Mutating an antibody Fv against the group II intron-encoded protein LtrA

The target sequence, from LtrA of Bacilli: MSQLLDNILSRSNMLDAYNQVRANKGSAGIDGVTIDEIDDYLRKHWRSTKELIKQRKYKPQPVLRVEIPKANGGVRQLGIPTVMDRMIQQAIVQVITRLYC

The starting heavy and light variable domains: VH: QVQLQQSGAELVRAGSSVKMSCKASGYTFTDGFMNWVKQRPGQGLEWIGYIQPLLGLSSYNEKFKGKTTLTVDRSSSTAYMQLRSLTSEDAAVYFCARAEVFDDDNFTMAFDSWGQGTTLTVSS VL: DIQMTQTTSSLSASLGDRVTISCRASQDISGNLNWYQQKPDGTVKLLIYYASSLHSGVPSRFSGSGSGTDYSLTISNLEHEDIATYFCQQEWSYLRTFGGGTKLEIK

This is the structural model for those sequences.
């Protein structure tokens, strides 16, 4: 388990996740942090968040619920995670994908 | 070995434009961030902005936003900076500098490799 | 804007000395402080990042310390190759700013 966390939090894996989130460009989540603000946010919060993850105390924030109209009527529901949570989720998926492919 | 090779010295007429280059080698060009820094004699260093070659995204010091345009050519691993509407205030040495984000514990964009600098002289 | 102040613009020391160069930020920058060396020929190198992390290939006689608004670069056992100007730089905000530099000379 600690080896899994080390792989997830490695520099190369976090760089890939950071770049993927920037490439996707999505909207801000509930904390209002935009992609344009990601560098400033990470500069202030990454060290402490990484420590929370290592201690197994990290908890993602609630997603921002958004409704998108469908072409044929009705709505599509989306949950927009915060930028920080999207980056962490992406980092996890990258490692898990390598393990089960 | 990371190397940033900048284009040669420029002598350019006031009011015109100049485009200087920074050719990168020794690393994957799309993994880093290319920054540009101005140094006037006796006035220290000023950050101009960066461009991320992977995504083509840039961020500017507001002071330089109307003055500069940062671009990249991924196929040649080269970053470019264009300065427009030159005045005597633009005469300086300009550095390109790479940042590689994240270390083991921190998000950092320290300038870990620097080009040799390009001297710009502006004539009346 | 975060202003970075290096009060000492020029410093003379003897070979083998221990030298400390100071840098002060106009606000708390939480260790987001880098140190650069510019040699007389104009070449620039990263020495220290995140206040105290030694960049790869930099001699261990260089060390960084500090927190909050007050930071220092220490050079122990000064060598002739250490003749340079030293700049601090903060990256707490997206607008990176540099100190004015401290020129180190060997007497």
């Amino acid at each position: 388990m600690s080896q899994l966390l080390d792989n997830i939090l490695s520099r190369s894996n976090m760089l890939d996740a950071y770049n993927q989130v920037r490439a996707n460009k999505g909207s801000a989540g509930i904390d209002g942090v935009t992609i344009d603000e990601i560098d400033d946010y990470l500069r202030k919060h990454w060290r402490s968040t990484k420590e929370l993850i290592k201690q197994r105390k990290y908890k993602p924030q609630p997603v921002l619920r958004v409704e998108i109209p469908k072409a044929n009527g009705g709505v599509r529901q989306l949950g927009i995670p915060t930028v920080m949570d999207r980056m962490i989720q992406q980092a996890i998926v990258q490692v898990i994908t390598r393990l089960y492919c | 070995q990371v190397q940033l090779q900048q284009s040669g010295a420029e002598l350019v007429r006031a009011g015109s434009s100049v485009k200087m280059s920074c050719k990168a080698s020794g690393y994957t060009f799309t993994d880093g961030f290319m920054n540009w820094v101005k140094q006037r004699p006796g006035q220290g260093l000023e950050w101009i902005g960066y461009i991320q070659p992977l995504l083509g995204l840039s961020s500017y010091n507001e002071k330089f936003k109307g003055k500069t345009t940062l671009t990249v050519d991924r196929s040649s691993s080269t970053a470019y900076m264009q300065l427009r509407s030159l005045t005597s205030e633009d005469a300086a040495v300009y550095f390109c500098a790479r940042a590689e984000v994240f270390d083991d514990d921190n998000f950092t964009m320290a300038f870990d490799s620097w080009g040799q600098g390009t001297t710009l002289t502006v004539s009346s | 804007d975060i202003q970075m102040t290096q009060t000492t613009s020029s410093l003379s020391a003897s070979l083998g000395d221990r030298v400390t160069i100071s840098c002060r930020a106009s606000q708390d920058i939480s260790g987001n402080l880098n140190w650069y060396q510019q040699k007389p020929d104009g070449t620039v190198k990263l020495l220290i990042y995140y206040a105290s992390s030694l960049h790869s290939g930099v001699p261990s006689r260089f060390s960084g310390s500090g927190s909050g608004t007050d930071y220092s670069l220490t050079i122990s056992n000064l060598e002739h190759e250490d003749i340079a100007t030293y700049f601090c730089q903060q990256e707490w905000s997206y607008l990176r700013t540099f100190g004015g530099g401290t020129k180190l000379e060997i007497k």

The site was a largely helical surface where basic residues accompanied a hydrophobic patch. Heavy Phe102 lay against target Met14, Leu15, Tyr18, Trp46 and Met87, and heavy Phe107 against target Tyr18, Asp39, Leu42, Arg43 and Trp46. Heavy CDR-H2 met target Asn19 and Arg22, while light CDR-L3 met target Arg43 and Lys44.

All structures and binding effects described here were computed, and none was measured. Binder residues are labelled heavy or light, with each chain numbered sequentially. Every variant was compared with the incumbent, the best design up to that point.

According to the structural model, heavy L57E increased binding to the target. The original leucine in CDR-H2 only grazed target Arg22, whereas glutamate formed salt bridges with target Arg22 and Lys25. A carboxylate probably suited these basic neighbours better than an underused hydrophobic group. The variant became the incumbent.

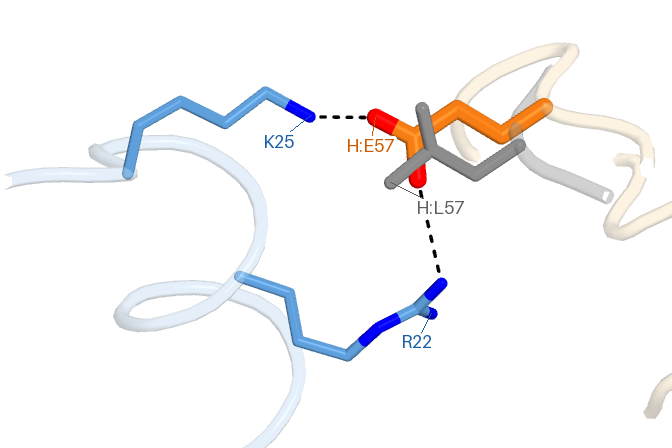
Heavy L57E, with the old side chain in gray, the new one in orange, and target Arg22 and Lys25 in blue. Here and below, any dashes link polar atoms that lie close in one sampled model; only those that persist from model to model count as bonds in the text.

The heavy F107Y variant, altered in CDR-H3, was predicted to bind about as well as the incumbent. Tyrosine gained a hydrogen bond to target Asp39 but gave up packing against target Tyr18 and Trp46. Nearby, light Trp92 gained a backbone hydrogen bond to target Arg43, and light Tyr50 left target Arg47. Gains and losses apparently cancelled, and phenylalanine stayed.

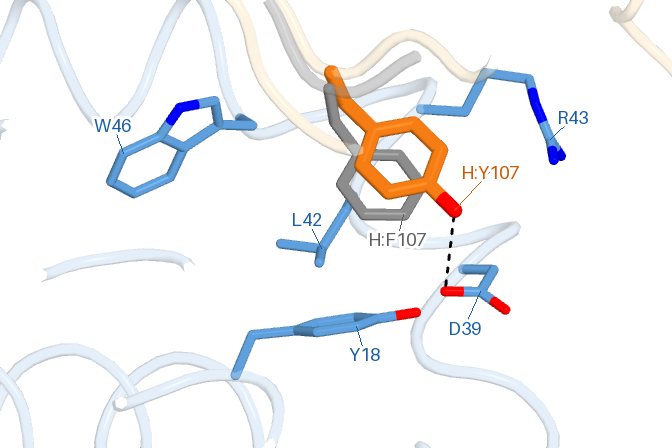
Heavy F107Y with target Tyr18, Asp39, Leu42, Arg43 and Trp46.

When introduced together, heavy F102Y and F107P greatly impaired predicted binding. Both phenylalanines had covered the hydrophobic patch, but the variant could not be placed reliably on the target, so its contacts were unknown. A buried hydroxyl can be costly, and proline both removes an aromatic ring and constrains a loop. Either mutation might have been responsible, and neither was kept.

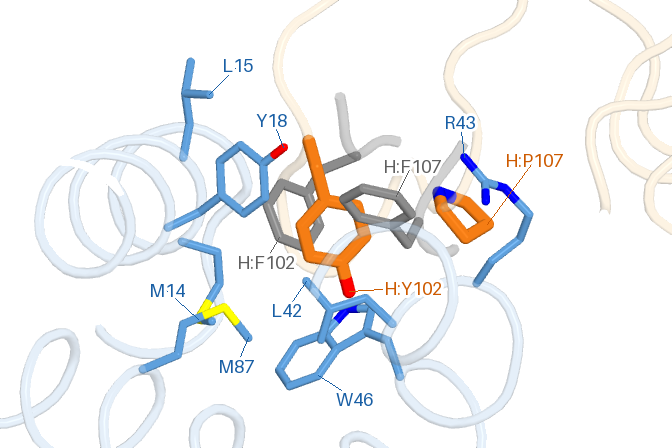
Heavy F102Y and F107P superimposed on the earlier design's pose, with target Met14, Leu15, Tyr18, Leu42, Arg43, Trp46 and Met87.

The model indicated that heavy Q52N strengthened the interface. Glutamine in CDR-H2 had hydrogen-bonded to target Asn19 and Arg22, and asparagine retained only the bond to Asn19. Heavy Phe33, Leu55 and Val101 also lost packing against target Arg22, Ala23 and Tyr18, respectively. These losses did not explain the gain, although the shorter amide may have fitted with less strain. The mutation was carried forward.

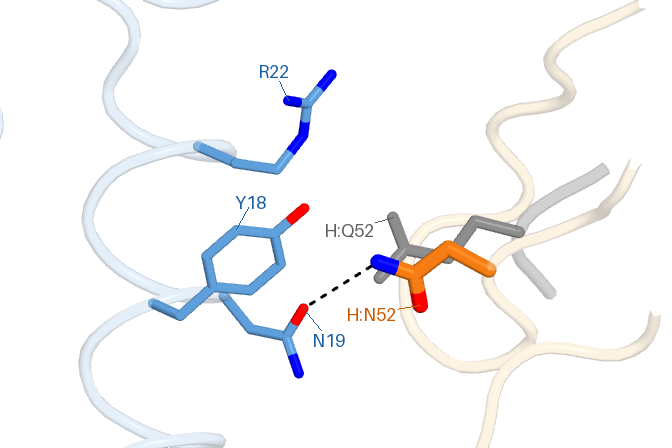
Heavy Q52N with target Tyr18, Asn19 and Arg22.

For heavy A99Q, predicted affinity was improved. Neither residue at this CDR-H3 position made lasting contact with the target. Further along the loop, however, heavy Asp104 gained a salt bridge to target Arg11, heavy Asn106 packed against target Arg47, and heavy Met109 against target Arg43. Light Arg96 also ceased to crowd the like charge of that same Arg43. Glutamine probably acted indirectly by adjusting the loop, and it was kept.

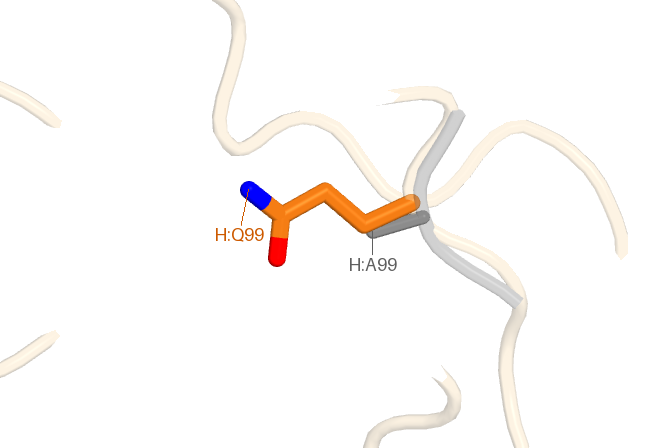
Heavy A99Q, with no target residue near enough to be drawn.

In the variant combining heavy M109W and light S93N, modelled recognition of the target was about equal to the incumbent's. Tryptophan in CDR-H3 preserved methionine's packing against target Asp39 and Arg43 and also reached target Asp40. In CDR-L3, light residue 93 lost its faint contact with that aspartate, and light Tyr94 lost its backbone hydrogen bond to it. The exchange appeared even, and neither mutation was adopted.

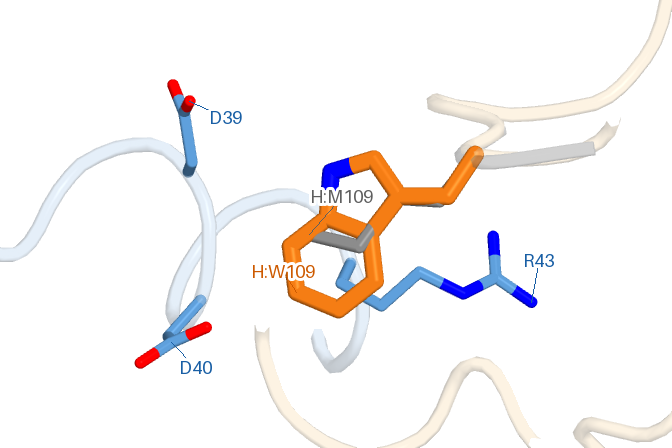
Heavy M109W with target Asp39, Asp40 and Arg43.

According to the model, heavy M109W alone left binding essentially unaffected. Like methionine, tryptophan rested against target Asp39 and Arg43, while heavy Leu55 gained contact with target Asn19. The backbone hydrogen bond between light Tyr94 and target Asp40 disappeared again, suggesting that the bulky indole was enough to disturb it. The incumbent stood.

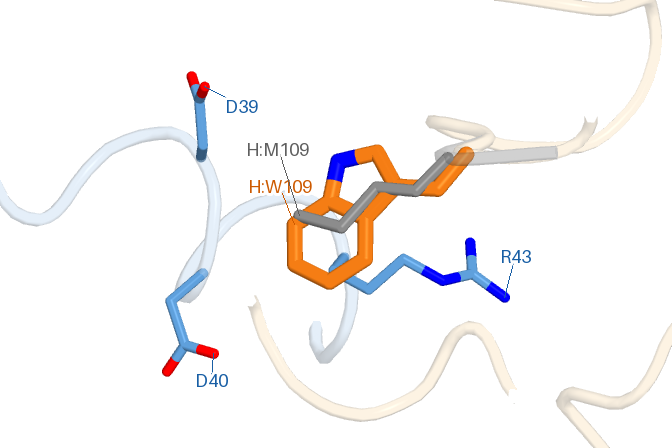
Heavy M109W as a single mutation, with target Asp39, Asp40 and Arg43.

The heavy F107Y variant was rebuilt from the current incumbent and was predicted to be the weaker binder. Tyrosine again traded packing against target Tyr18 for a hydrogen bond to target Asp39. This time light Glu91 also lost packing against target Arg43, and light Tyr94 its backbone hydrogen bond to target Asp40. The new bond presumably could not repay these losses, and the variant was discarded.

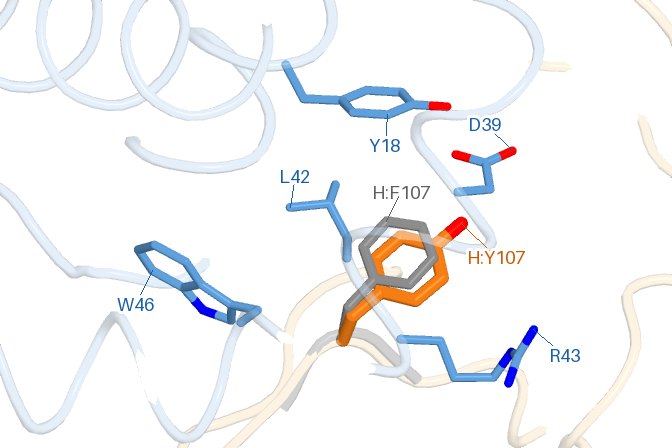
Heavy F107Y beside target Tyr18, Asp39, Leu42, Arg43 and Trp46.

When introduced into CDR-L3, light S93N and Y94S improved predicted binding. Light Asn93, like the serine before it, only brushed target Asp40. Light Ser94 kept the backbone hydrogen bond to that aspartate and added a side-chain bond, while heavy Tyr50 gained a hydrogen bond to target Arg22. A short hydroxyl side chain plausibly met the carboxylate more easily than tyrosine could, though the mutations were not separated. Both entered the incumbent.

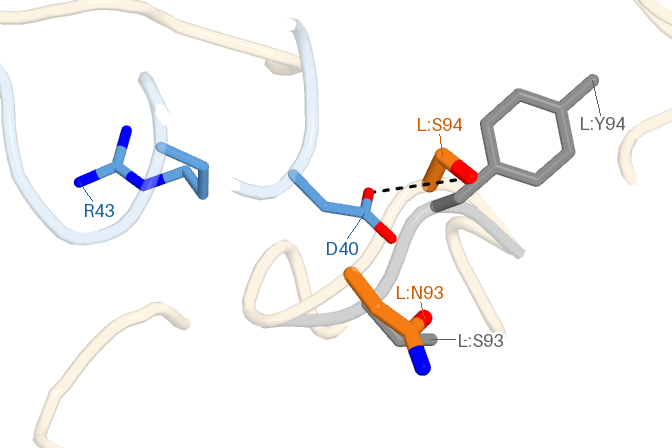
Light S93N and Y94S with target Asp40 and Arg43.

The model indicated that light R96Q weakened the interface. Neither side chain at this CDR-L3 position touched the target consistently. Heavy Phe107 and light Asn32 nevertheless lost hydrogen bonds to target Arg43, as did heavy Tyr50 to target Arg22. A new hydrogen bond from heavy Asn106 to target Arg47 and packing of heavy Phe107 against target Trp46 apparently did not compensate. The arginine may have supported the surrounding loops, and it was retained.

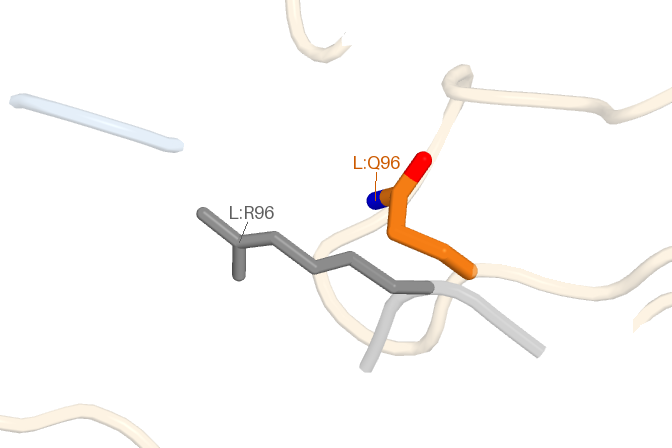
Light R96Q, with no target residue near enough to be drawn.

For heavy F102L, predicted affinity was severely compromised. Phenylalanine had contacted target Arg11, Met14, Leu15, Tyr18, Trp46 and Met87, whereas leucine packed only against target Met14 and Leu15. Backbone hydrogen bonds formed between target Arg11 and heavy Asp31, Glu100 and Leu102, but its salt bridge to heavy Asp104 was lost. The patch seemed to need the reach and flat face of a ring as well as hydrophobicity. The mutation was dropped.

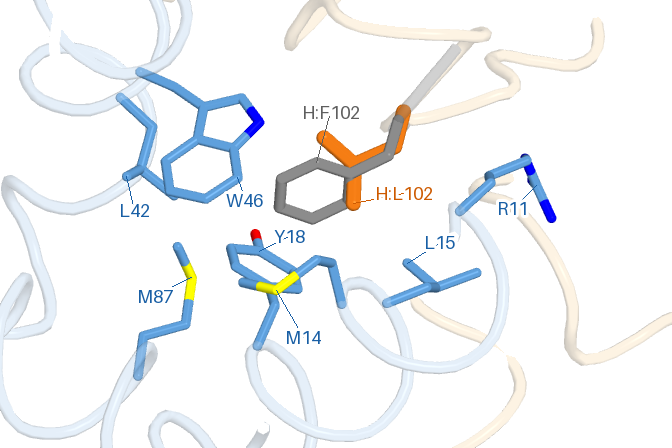
Heavy F102L with target Arg11, Met14, Leu15, Tyr18, Leu42, Trp46 and Met87.

In the variant combining heavy G32Y and light E91D, modelled recognition improved over the incumbent's. Glycine in CDR-H1 had grazed target Leu15, and tyrosine found no stable target partner. In CDR-L3, aspartate preserved the salt bridge to target Arg43 and replaced glutamate's packing there with a backbone hydrogen bond. The shorter acid may have fitted the arginine better, but neither mutation was tested alone. Both were carried forward.

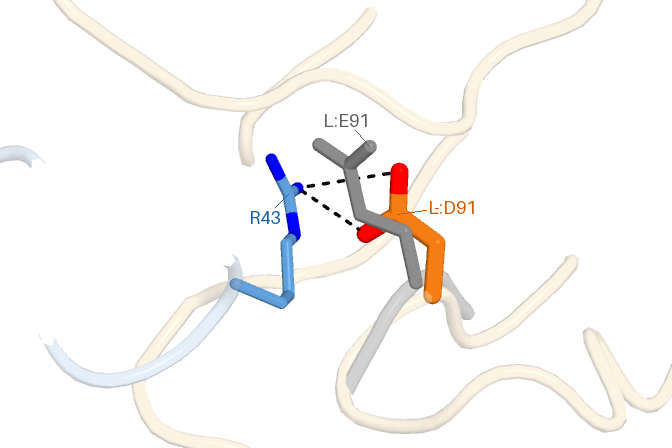
Light E91D with target Arg43.

According to the structural model, heavy T108D sharply decreased binding. Threonine and aspartate alike made only marginal contact with target Arg43. Elsewhere, heavy Met109 lost packing against target Asp39, heavy Tyr50 its hydrogen bond to target Arg22, and light Trp92 its backbone hydrogen bond to target Lys44. A charge that formed no salt bridge with the target may have unsettled CDR-H3 and its neighbours. Threonine stayed.

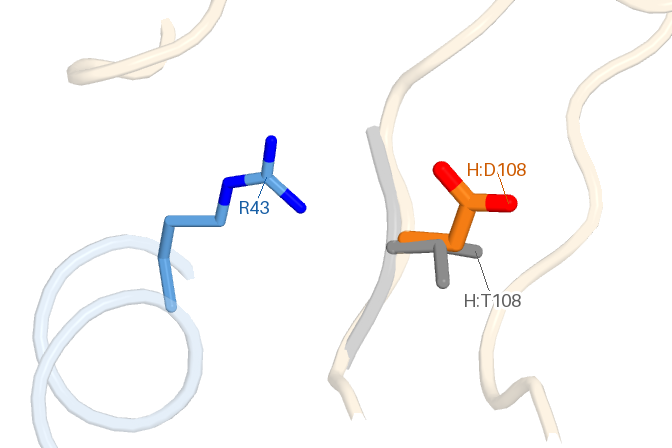
Heavy T108D with target Arg43.

The heavy N52Q variant, which restored the original residue, was predicted to bind more weakly than the incumbent. Asparagine had hydrogen-bonded to target Asn19, whereas glutamine now merely rested against it. Together with the earlier comparison, this suggested that the shorter amide better matched the available space. Asparagine was retained.

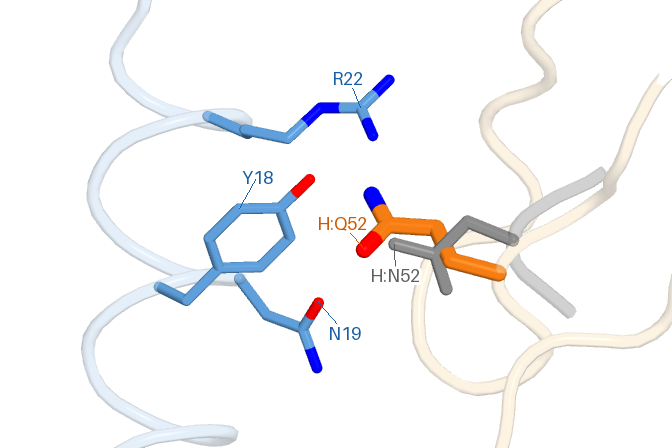
Heavy N52Q with target Tyr18, Asn19 and Arg22.

When introduced into this incumbent, heavy M109W impaired predicted binding. Tryptophan added target Asp40 to the existing contacts with target Asp39 and Arg43. However, light Ser94 lost its side-chain hydrogen bond to target Asp40, and heavy Tyr50 its bond to target Arg22. These bonds had been absent when tryptophan was tolerated, which may explain why its bulk now carried a cost. Methionine stayed.

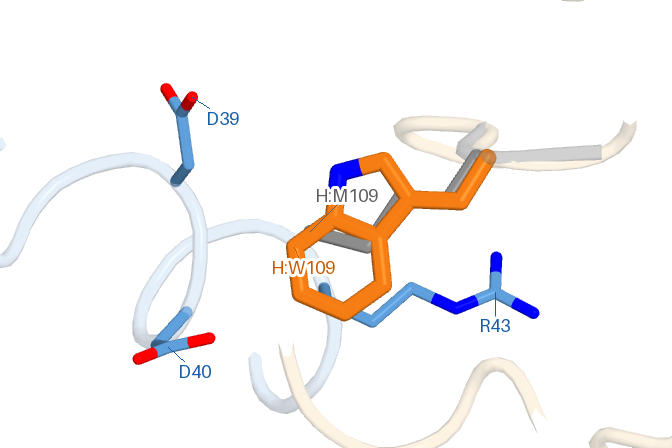
Heavy M109W beside target Asp39, Asp40 and Arg43.

The model indicated that heavy F107Y and M109W together greatly weakened the interface. Tyrosine packed against target Leu42, Arg43 and Trp46, but lost contact with target Tyr18 and Asp39 and the backbone hydrogen bond to target Arg43. Tryptophan reached nothing beyond methionine's partners, and heavy Tyr50 again lost its bond to target Arg22. Enlarging both nearby side chains may have crowded the loop. The variant was rejected.

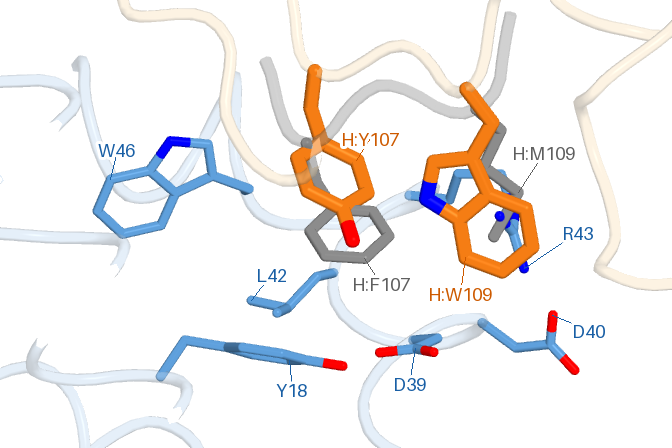
Heavy F107Y and M109W with target Tyr18, Asp39, Asp40, Leu42, Arg43 and Trp46.

The best design therefore carried heavy G32Y, Q52N, L57E and A99Q with light E91D, S93N and Y94S. It was predicted to bind far better than the starting Fv, and its interface was modelled with confidence.

The final sequences: VH: QVQLQQSGAELVRAGSSVKMSCKASGYTFTDYFMNWVKQRPGQGLEWIGYINPLLGESSYNEKFKGKTTLTVDRSSSTAYMQLRSLTSEDAAVYFCARQEVFDDDNFTMAFDSWGQGTTLTVSS VL: DIQMTQTTSSLSASLGDRVTISCRASQDISGNLNWYQQKPDGTVKLLIYYASSLHSGVPSRFSGSGSGTDYSLTISNLEHEDIATYFCQQDWNSLRTFGGGTKLEIK

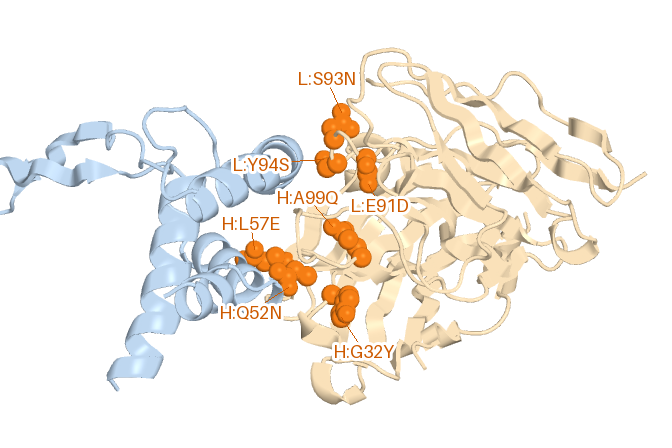
The whole final complex, with the target in pale blue, the binder in pale orange, and side chains that differ from the start as orange spheres.

Taken together, the predictions favored a binder that covered the hydrophobic patch around target Tyr18 with phenylalanines at heavy 102 and 107, with methionine at heavy 109 against target Asp39 and Arg43. Around this core they favored acids placed to form salt bridges: heavy Glu57 with target Lys25, heavy Glu100 and Asp104 with target Arg11, and light Asp91 with target Arg43. Short polar side chains supplied hydrogen bonds, from heavy Asn52 to target Asn19 and from light Ser94 to target Asp40, although light Asp91 and Ser94 were each tested only alongside another mutation. Heavy Gln99 and light Arg96 were preferred despite having no steady target contact.

The predictions argued against replacing the ring at heavy 102 with leucine or placing an acid at heavy 108. Tyrosine at heavy 107 and tryptophan at heavy 109 were neutral at best and strongly disfavored together. At those positions, an added hydroxyl or extra bulk brought no predicted gain in return for the packing and hydrogen bonds it displaced.